# Reviewing a minibinder for a Saccharibacillus ASCH domain-containing protein

Target sequence: MIEGPIVMSLRPGPYARMQEGAKRHEFRRRLSGELPGAFLYLAAPVSAIVAYAEFGRPLTGTPEELAALAEADEPGAYADTLRYFDGLERGFALPLSALTPIEPLPLAELQERFAYTPPRSYRRQAADSELARELAARLEAVES

Starting binder: QKKWRPITLEDVDELMDFDPYEIFKPPTEEDIKYHREVVKKLLKKGVDPRDLVDAFNENKNTLSPKTAKIYQKVLYDVIAEYYGEDVLREVQ

Backbone model:
Amino acid sequence: MIEGPIVMSLRPGPYARMQEGAKRHEFRRRLSGELPGAFLYLAAPVSAIVAYAEFGRPLTGTPEELAALAEADEPGAYADTLRYFDGLERGFALPLSALTPIEPLPLAELQERFAYTPPRSYRRQAADSELARELAARLEAVES
Amino acid sequence: QKKWRPITLEDVDELMDFDPYEIFKPPTEEDIKYHREVVKKLLKKGVDPRDLVDAFNENKNTLSPKTAKIYQKVLYDVIAEYYGEDVLREVQ
């Protein structure tokens, strides 16, 4: 089955830490299916799709195991990560394997050209959608 | 007999697209209105309402118990509004 691209939302702070090489995992409470990569939509004030992230195989763990993983990568991250996973028996960590900035696709253009509302967490797009083609083209333009 | 289609991962993503940073806050009236439209959209696409209920139940532990109860009620309310009480009884 050919699956379309995923758009994943996150905040500008975590994205900056990905760019710096400090944030090595993306943590999520829910993961449906496979997520080998995602276009990253940054919330306000950026309000744009700015990059494509590639992920390794998802790791699962208890809140404590995932918080320890976050702490190992970023000293001081344990408590916030533990709190993020509160109430779950198991959560997910997506190891970041590559981060490819693209020409930003701002919210106004997403709305005007594609009638698209960014995800609150993440959503798959239809592989044959105009948005999927636009995202693929932007990624292809920077990959050589 | 109604001809519904099976739920896809794309549909699950839409149904369960809750802000992971806001799961511990009660949903606002606007959040509830938004989610009602999400469910209506999925039903209009022909997604089997039994699959919608199953997908929600399989994923509701990712929400606080209070929030999960609110959105479960939204799901049932919209199914009843869209297809009627007979279908609602079938999916509960």
């Amino acid at each position: 089955m050919i699956e379309g691209p995923i758009v994943m939302s996150l905040r500008p702070g975590p994205y900056a830490r990905m760019q710096e090489g400090a944030k090595r995992h993306e943590f999520r409470r829910r993961l449906s299916g496979e997520l080998p990569g995602a276009f990253l939509y940054l919330a306000a004030p950026v309000s744009a799709i700015v990059a494509y992230a590639e992920f390794g195989r998802p790791l699962t763990g208890t809140p404590e195991e995932l918080a320890a993983l976050a702490e190992a990568d970023e000293p001081g991250a344990y408590a916030d990560t533990l709190r993020y996973f509160d109430g779950l028996e198991r959560g997910f960590a997506l190891p970041l394997s590559a981060l490819t900035p693209i020409e930003p696709l701002p919210l106004a253009e997403l709305q005007e050209r594609f009638a698209y509302t960014p995800p609150r967490s993440y959503r798959r797009q239809a592989a044959d959608s105009e948005l999927a083609r636009e995202l693929a083209a932007r990624l292809e333009a920077v990959e050589s | 007999q109604k001809k519904w289609r099976p739920i896809t991962l794309e549909d699950v993503d839409e149904l369960m697209d809750f802000d992971p940073y806001e799961i511990f806050k009660p949903p606002t009236e606007e959040d509830i209105k938004y989610h009602r439209e999400v469910v209506k959209k999925l039903l209009k696409k022909g997604v089997d309402p039994r699959d919608l209920v199953d997908a929600f139940n399989e994923n509701k532990n990712t929400l606080s118990p209070k929030t999960a109860k609110i959105y479960q009620k939204v799901l049932y309310d919209v199914i009843a509004e869209y297809y009627g009480e007979d279908v609602l009884r079938e999916v509960q």

All structures and outcomes here are computed predictions, and none has been measured.

## Step 1: Asp17Thr, Asp19Ser, Phe24Gly

Binder loop residue Asp17 hydrogen-bonded to the target backbone at Arg120, Ser121 and Tyr122 and formed a salt bridge with target Arg123. Asp19 grazed target Arg120, and Phe24 lay against target Asp86. For this variant, predicted binding deteriorated sharply. No reliable complex emerged, plausibly because threonine could not replace the Asp17 carboxylate.

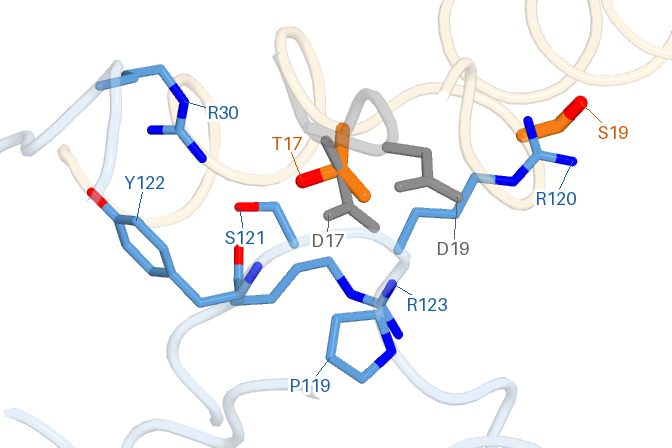
Asp17Thr and Asp19Ser overlaid on the earlier pose near target Arg120 to Arg123, with old side chains gray, new ones orange and target residues blue. Dashes in these pictures mark polar contacts in a single prediction; the text goes by what most predictions agree on, which may be fewer bonds.

## Step 2: Phe18Gln, Thr62Glu

Phe18 skimmed target Arg120 and Ser121. Thr62, in helix 3, touched target Arg30 and hydrogen-bonded through its backbone to target Arg29. There was reason to expect much weaker binding from these substitutions. The binder's placement became uncertain, suggesting that nearby arginines do not guarantee a gain from added acid.

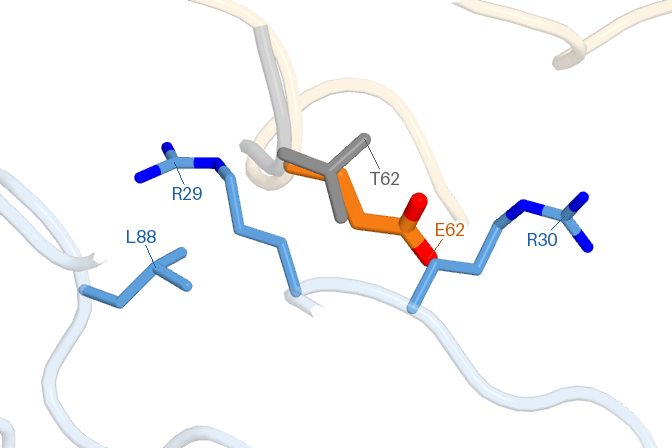
Thr62Glu beside target Arg29, Arg30 and Leu88.

## Step 3: Asp13Tyr, Asp17Leu, Tyr21Ser

Asp13, in helix 1, paired with target Arg30 and Arg124, Asp17 held the target backbone, and Tyr21 touched target Arg11. Once they were replaced, the modelled interaction was severely undermined. No dependable arrangement remained, probably reflecting the loss of both carboxylates from an arginine-rich surface.

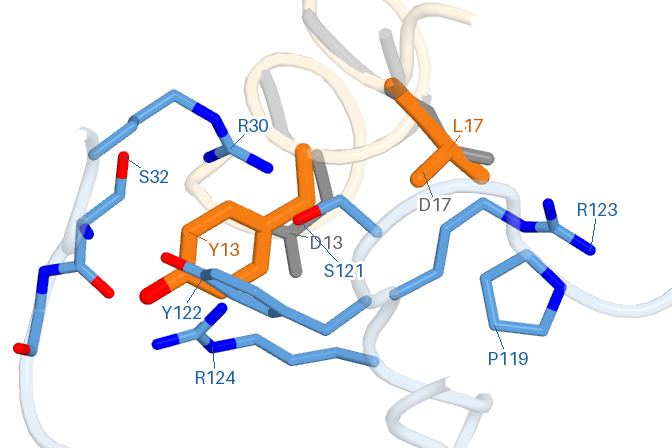
Asp17Leu and Asp13Tyr overlaid on the earlier pose near target Arg30, Arg123 and Arg124.

## Step 4: Tyr34Ala, Thr62Ala

Tyr34, in helix 2, only brushed target Thr117 and Arg120, while Thr62 met target Arg29 and Arg30. For the binder carrying both alanines, predicted association was favored, making it the running best. Ala34 made no lasting contact, and Ala62 kept only Arg30. Binder Tyr21 gained a hydrogen bond to the target Arg11 backbone and Ile23 reached target Tyr84, so the loop may have seated better.

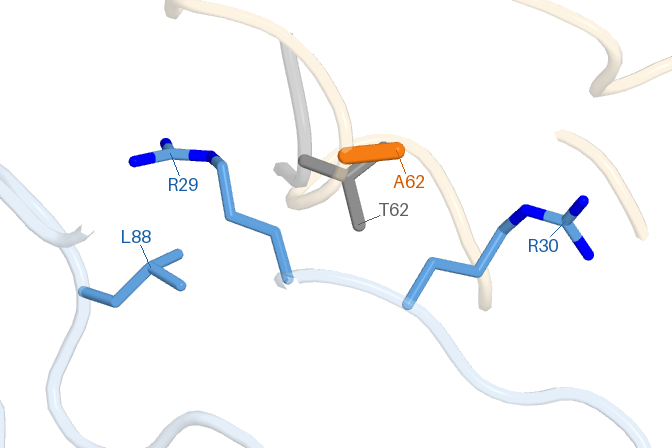
Thr62Ala beside target Arg29, Arg30 and Leu88.

## Step 5: Leu9Gln, Pro20Trp, Asn61Tyr

Leu9 touched target Ser32, Gly33 and Arg124, Pro20 sat against target Tyr84 and Ser121, and Asn61 met target Arg29 and Leu88. The variant's predicted binding fell far short of the running best. It found no convincing placement, perhaps because tryptophan overfilled the proline's site.

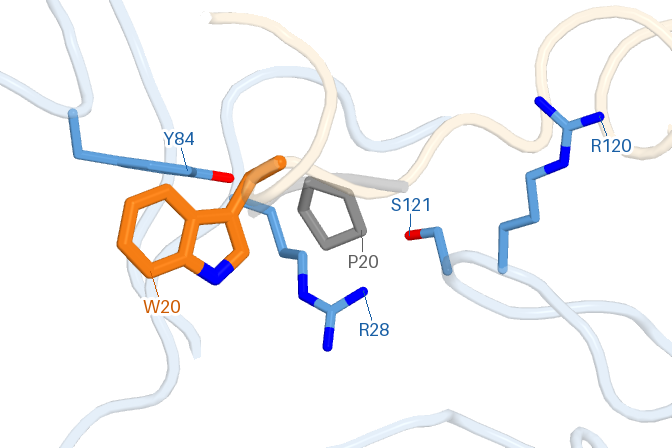
Pro20Trp among target Arg28, Tyr84 and Ser121.

## Step 6: Val12Arg, Ile23Pro, Ala62Thr

Val12 grazed target Arg30 and Ser32, Ile23 rested on target Arg29 and Tyr84, and Ala62 touched target Arg30. With these substitutions, binding dropped, per the model. Arg12 found no steady partner, and Pro23 kept isoleucine's neighbors. Thr62 regained its backbone bond to target Arg29 as Asn61 lost its own. These contacts did not clearly explain the decline.

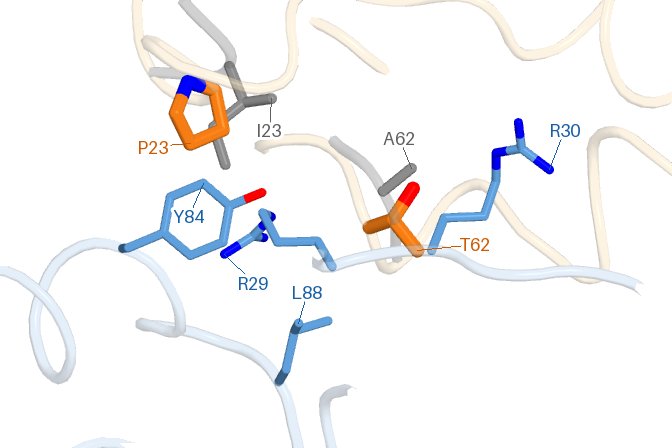
Ala62Thr and Ile23Pro near target Arg29, Arg30 and Tyr84.

## Step 7: Asp13Glu, Pro20Leu

Asp13 engaged both the backbone and side chain of target Arg124, and Pro20 adjoined target Tyr84 and Ser121. For this variant, computed binding deteriorated greatly, leaving no trustworthy pose. Charge was conserved, so side-chain length or lost loop rigidity was the likelier cause.

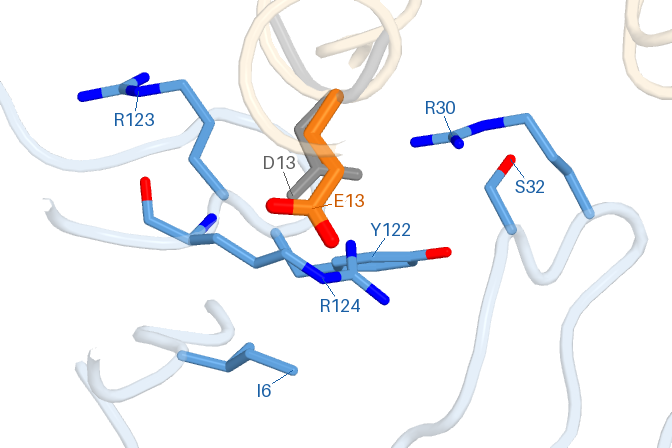
Asp13Glu overlaid on the earlier pose near target Arg30, Tyr122 and Arg124.

## Step 8: Phe24His, Ala34Tyr, Leu75Phe

Phe24 lightly touched target Arg29, Arg83, Tyr84 and Asp86, while Ala34 and Leu75 had no steady target partners. There was reason to expect stronger binding, and this variant became the running best. His24 hydrogen-bonded to the target Arg83 backbone, which phenylalanine's ring cannot do. The restored Tyr34 lay against target Arg120 and hydrogen-bonded to target Arg123, while Phe75 stayed outside the interface. The new polar contacts probably helped, though neither was isolated.

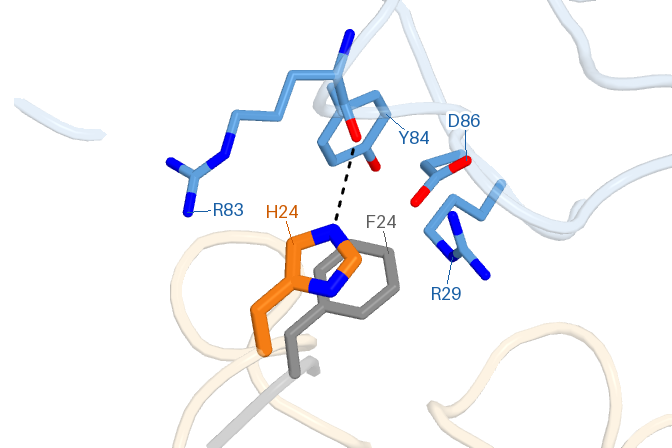
Phe24His near target Arg83, Tyr84 and Asp86.

## Step 9: Asp13Asn, Glu30Met

Asp13 now formed a salt bridge with target Arg30 and hydrogen bonds with target Ser32 and Tyr122. Binder Glu30 skimmed target Arg120. Once both were substituted, the predicted interaction was weakened. Asn13 hydrogen-bonded to Arg30 and Tyr122 and Met30 remained peripheral, suggesting that the charge at position 13 mattered.

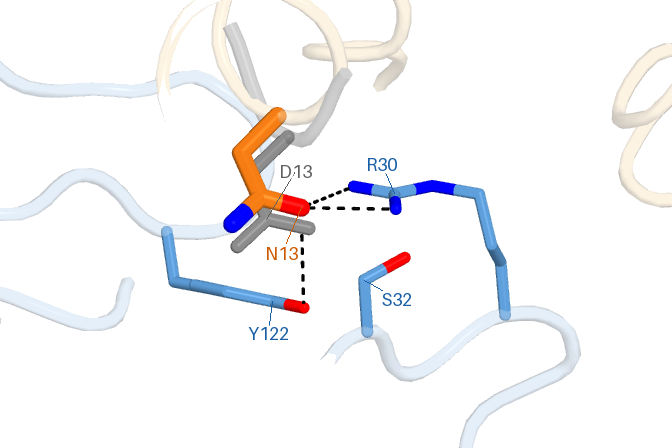
Asp13Asn beside target Arg30, Ser32 and Tyr122.

## Step 10: Tyr21Asp, Ile23Val, Val87Phe

Tyr21 covered target Leu10, Arg11 and Pro14 and bonded to the Arg11 backbone. Ile23 touched target Arg29, and Val87 had no steady target contact. For the substituted binder, modelled association was strongly disfavored. Asp21 formed a salt bridge with Arg11, Val23 kept Arg29, and Phe87 remained uninvolved. An ion pair apparently could not replace the ring's broad contact, although Val23 may have contributed.

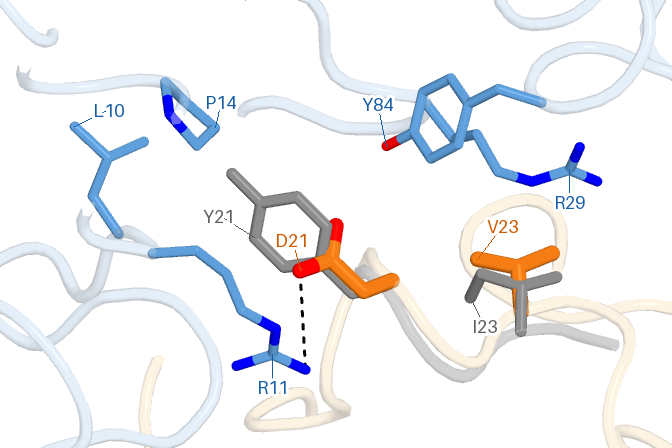
Tyr21Asp and Ile23Val near target Leu10, Arg11, Pro14 and Arg29.

## Step 11: Glu22Asn, Ile23Val

In the binder loop, Glu22 paired with target Arg11 and Ile23 leaned on target Arg29. The variant's predicted binding greatly underperformed the running best. Asn22 scarcely reached Arg11, while Val23 touched target Arg29 and Tyr84. The lost salt bridge was a plausible cause, but valine had now featured in both this decline and the previous one.

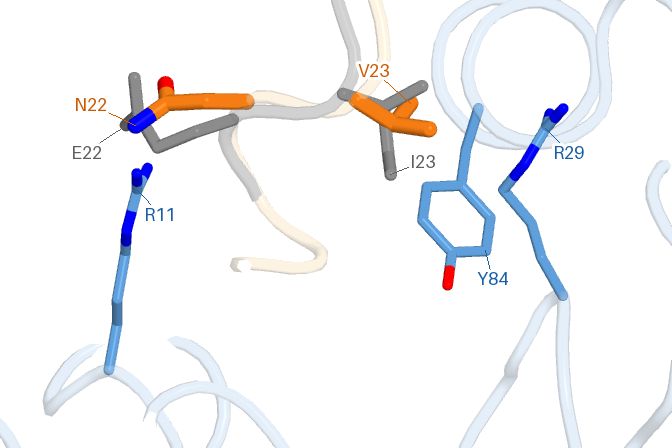
Ile23Val and Glu22Asn near target Arg11, Arg29 and Tyr84.

## Step 12: Tyr34Phe, Asn59Leu

Tyr34 contacted target Arg120 and Arg123, and Asn59, in helix 3, touched target Arg30. When this pair was tried, modelled binding dropped. Phe34 kept Arg120 and Leu59 kept Arg30, but the hydrogen bond to Arg123 disappeared. The missing hydroxyl may have mattered, as may polar contacts lost by binder Glu10 and Asp13.

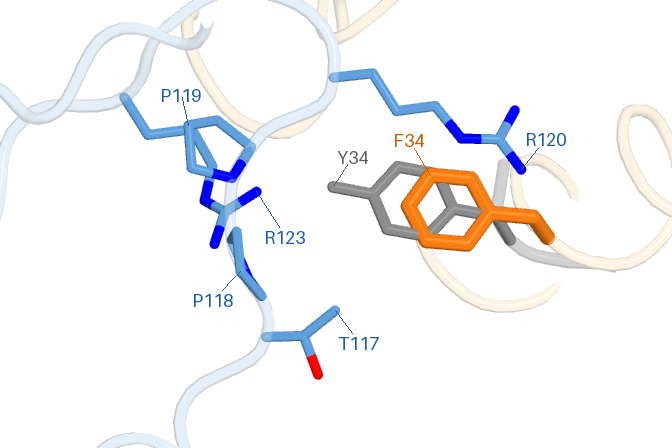
Tyr34Phe beside target Arg120 and Arg123.

## Step 13: Asp17Gln, Asn61Glu

Asp17 gripped the target segment from Pro119 to Arg123, and the Asn61 backbone bonded to target Arg29. For this variant, expected binding deteriorated steeply. No reliable complex formed, plausibly because longer, neutral glutamine fitted poorly where a compact carboxylate had met backbone amides.

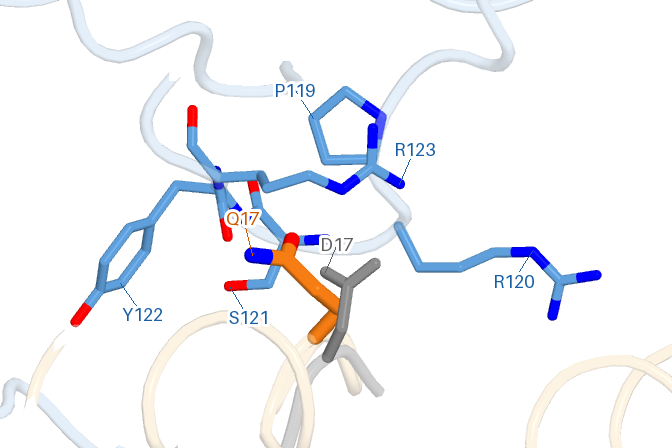
Asp17Gln overlaid on the earlier pose against target Pro119 to Arg123.

## Step 14: Asp17Leu, Glu22Leu

Asp17 and Glu22 formed salt bridges with target Arg123 and Arg11, respectively. There was reason to expect far weaker binding with leucines here. The binder could not be placed with confidence, probably because leucine's side chain offers neither charge nor hydrogen bonds.

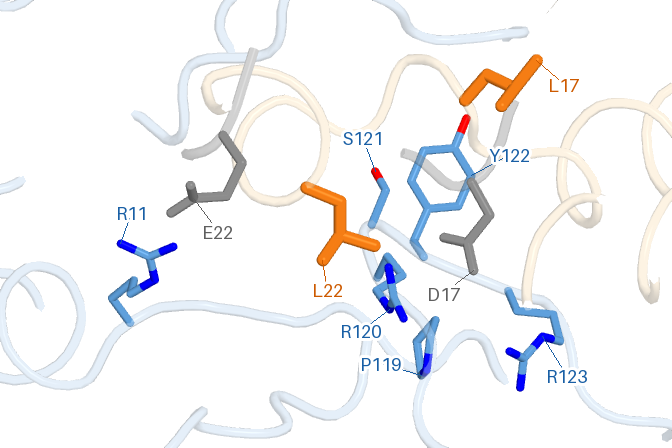
Asp17Leu and Glu22Leu overlaid on the earlier pose near target Arg11 and Pro119 to Arg123.

## Step 15: Asp19Ala, Glu30Asp, Tyr34Ala

Asp19 paired with target Arg11, binder Glu30 brushed target Arg120, and Tyr34 engaged target Arg120 and Arg123. Once all were shortened, the computed interaction was badly undermined. Ala19 touched Arg120 instead, while Asp30 and Ala34 had no stable contacts. Because Ala34 had accompanied a gain in step 4, the lost Asp19 salt bridge was a reasonable suspect, though tyrosine had since acquired contacts.

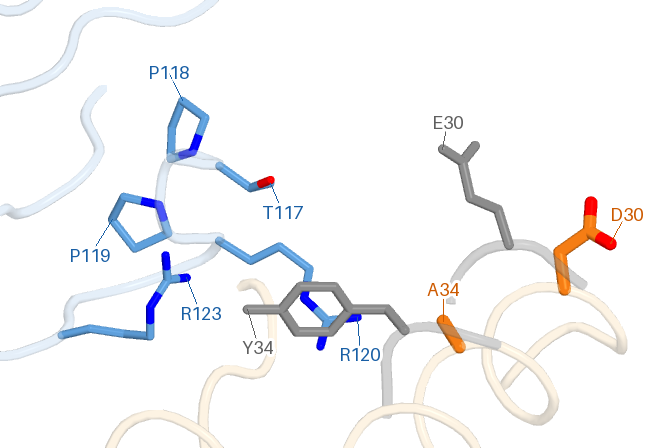
Tyr34Ala and Glu30Asp near target Thr117, Arg120 and Arg123.

## Step 16: Phe18Gln, Tyr21Trp, Asn61Phe

Phe18 grazed target Arg120 and Ser121, Tyr21 covered target Leu10, Arg11 and Pro14, and Asn61 bonded to target Arg29. The variant's modelled binding trailed the running best by far. Gln18 stayed marginal, and Phe61 traded Arg29 for target Leu88. Trp21 reached target Ser9 but lost Pro14 and the Arg11 backbone bond, hinting that aromatic bulk alone was insufficient.

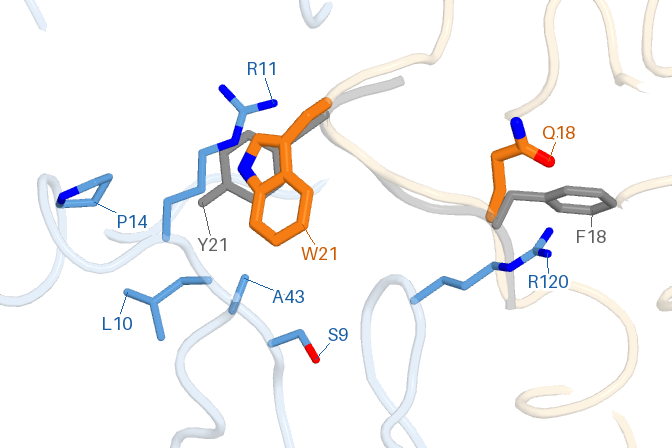
Tyr21Trp and Phe18Gln near target Ser9, Arg11, Pro14 and Arg120.

## Step 17: Glu30His, Leu63Ile

Binder Glu30 and Leu63 made only glancing contact with target Arg120 and Arg29, respectively. With both substituted, binding fell, per the model. His30 remained marginal, and the Ile63 backbone bonded to Arg29. These local contacts did not explain the decline, though Glu10, Asp13 and Asp17 lost polar contacts elsewhere.

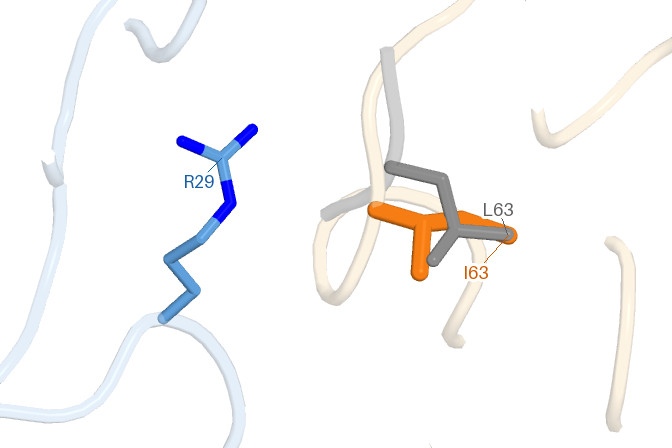
Leu63Ile beside target Arg29.

## Step 18: Glu10Asp, Tyr34Glu, Leu63Glu

Glu10 paired with target Arg124, Tyr34 met target Arg120 and Arg123, and Leu63 skimmed target Arg29. For the binder carrying these substitutions, predicted association was about on par with the running best, which was retained. Asp10 kept the salt bridge, Glu34 formed one with Arg120, and Glu63 had no lasting partner. The new ion pair may have compensated for the tyrosine.

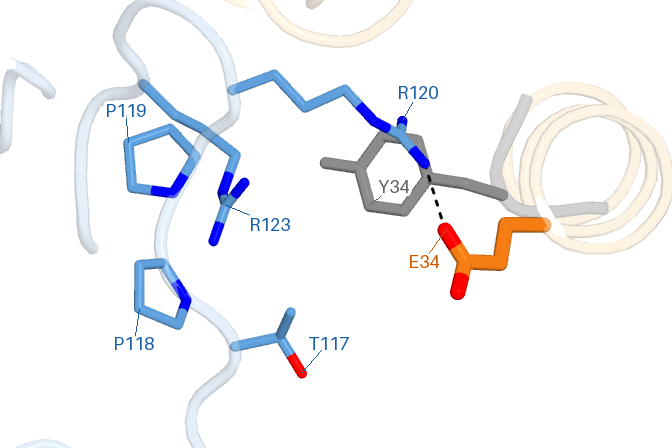
Tyr34Glu beside target Arg120 and Arg123.

## Step 19: Ala62Thr, Ser64Leu

Ala62 touched target Arg30 and by now bonded through its backbone to target Arg29. Ser64 had no steady target contact. For this variant, predicted binding improved, making it the running best. Thr62 kept both contacts, Leu64 brushed target Asp86, and binder His24 settled against that aspartate. Since Thr62 had also appeared in the decline at step 6, Leu64 or the changed context may have been responsible.

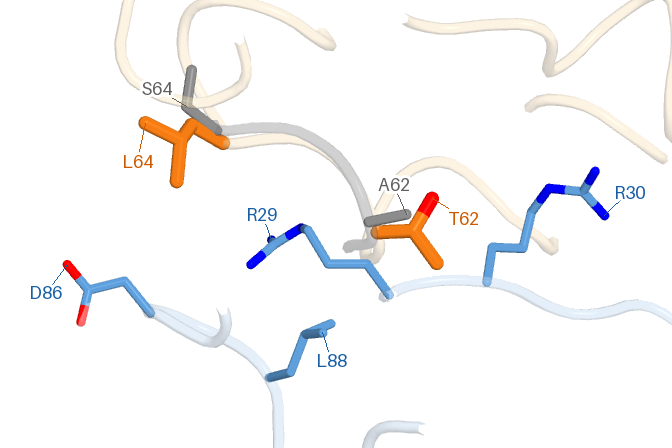
Ala62Thr and Ser64Leu near target Arg29, Arg30, Asp86 and Leu88.

## What the predictions favor

The best design came from step 19 and was predicted to bind far better than the start. Its net substitutions were Phe24His, Ser64Leu and Leu75Phe.

Final binder: QKKWRPITLEDVDELMDFDPYEIHKPPTEEDIKYHREVVKKLLKKGVDPRDLVDAFNENKNTLLPKTAKIYQKVFYDVIAEYYGEDVLREVQ

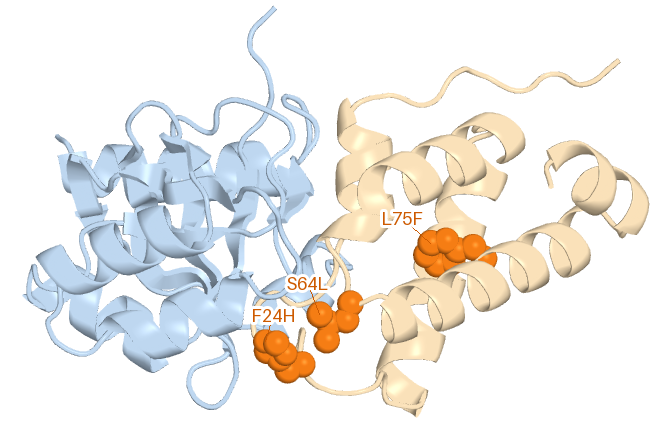
The final complex, with the target pale blue, the binder pale orange and side chains differing from the start as orange spheres.

The predictions favored precisely placed acids against this arginine-rich target. Binder Asp17 engaged target Arg120 to Arg123, Asp13 paired with target Arg30, Asp19 and Glu22 with target Arg11, and the unvaried Asp31 with target Arg120. Either acid at position 10 reached target Arg124.

In the binder loop, they favored compact Pro20 against target Tyr84, Tyr21 across target Leu10, Arg11 and Pro14, Ile23 on target Arg29, and a hydrogen-bond donor such as His24 near target Arg83. Position 34 accommodated tyrosine or glutamate, and position 62 suited small alanine or threonine.

The changes to avoid were replacing Asp13 or Asp17, neutralizing the loop acids, substituting Tyr21 or Ile23, and enlarging Pro20 or Asn61. Every step combined substitutions, so each of these preferences remains an inference.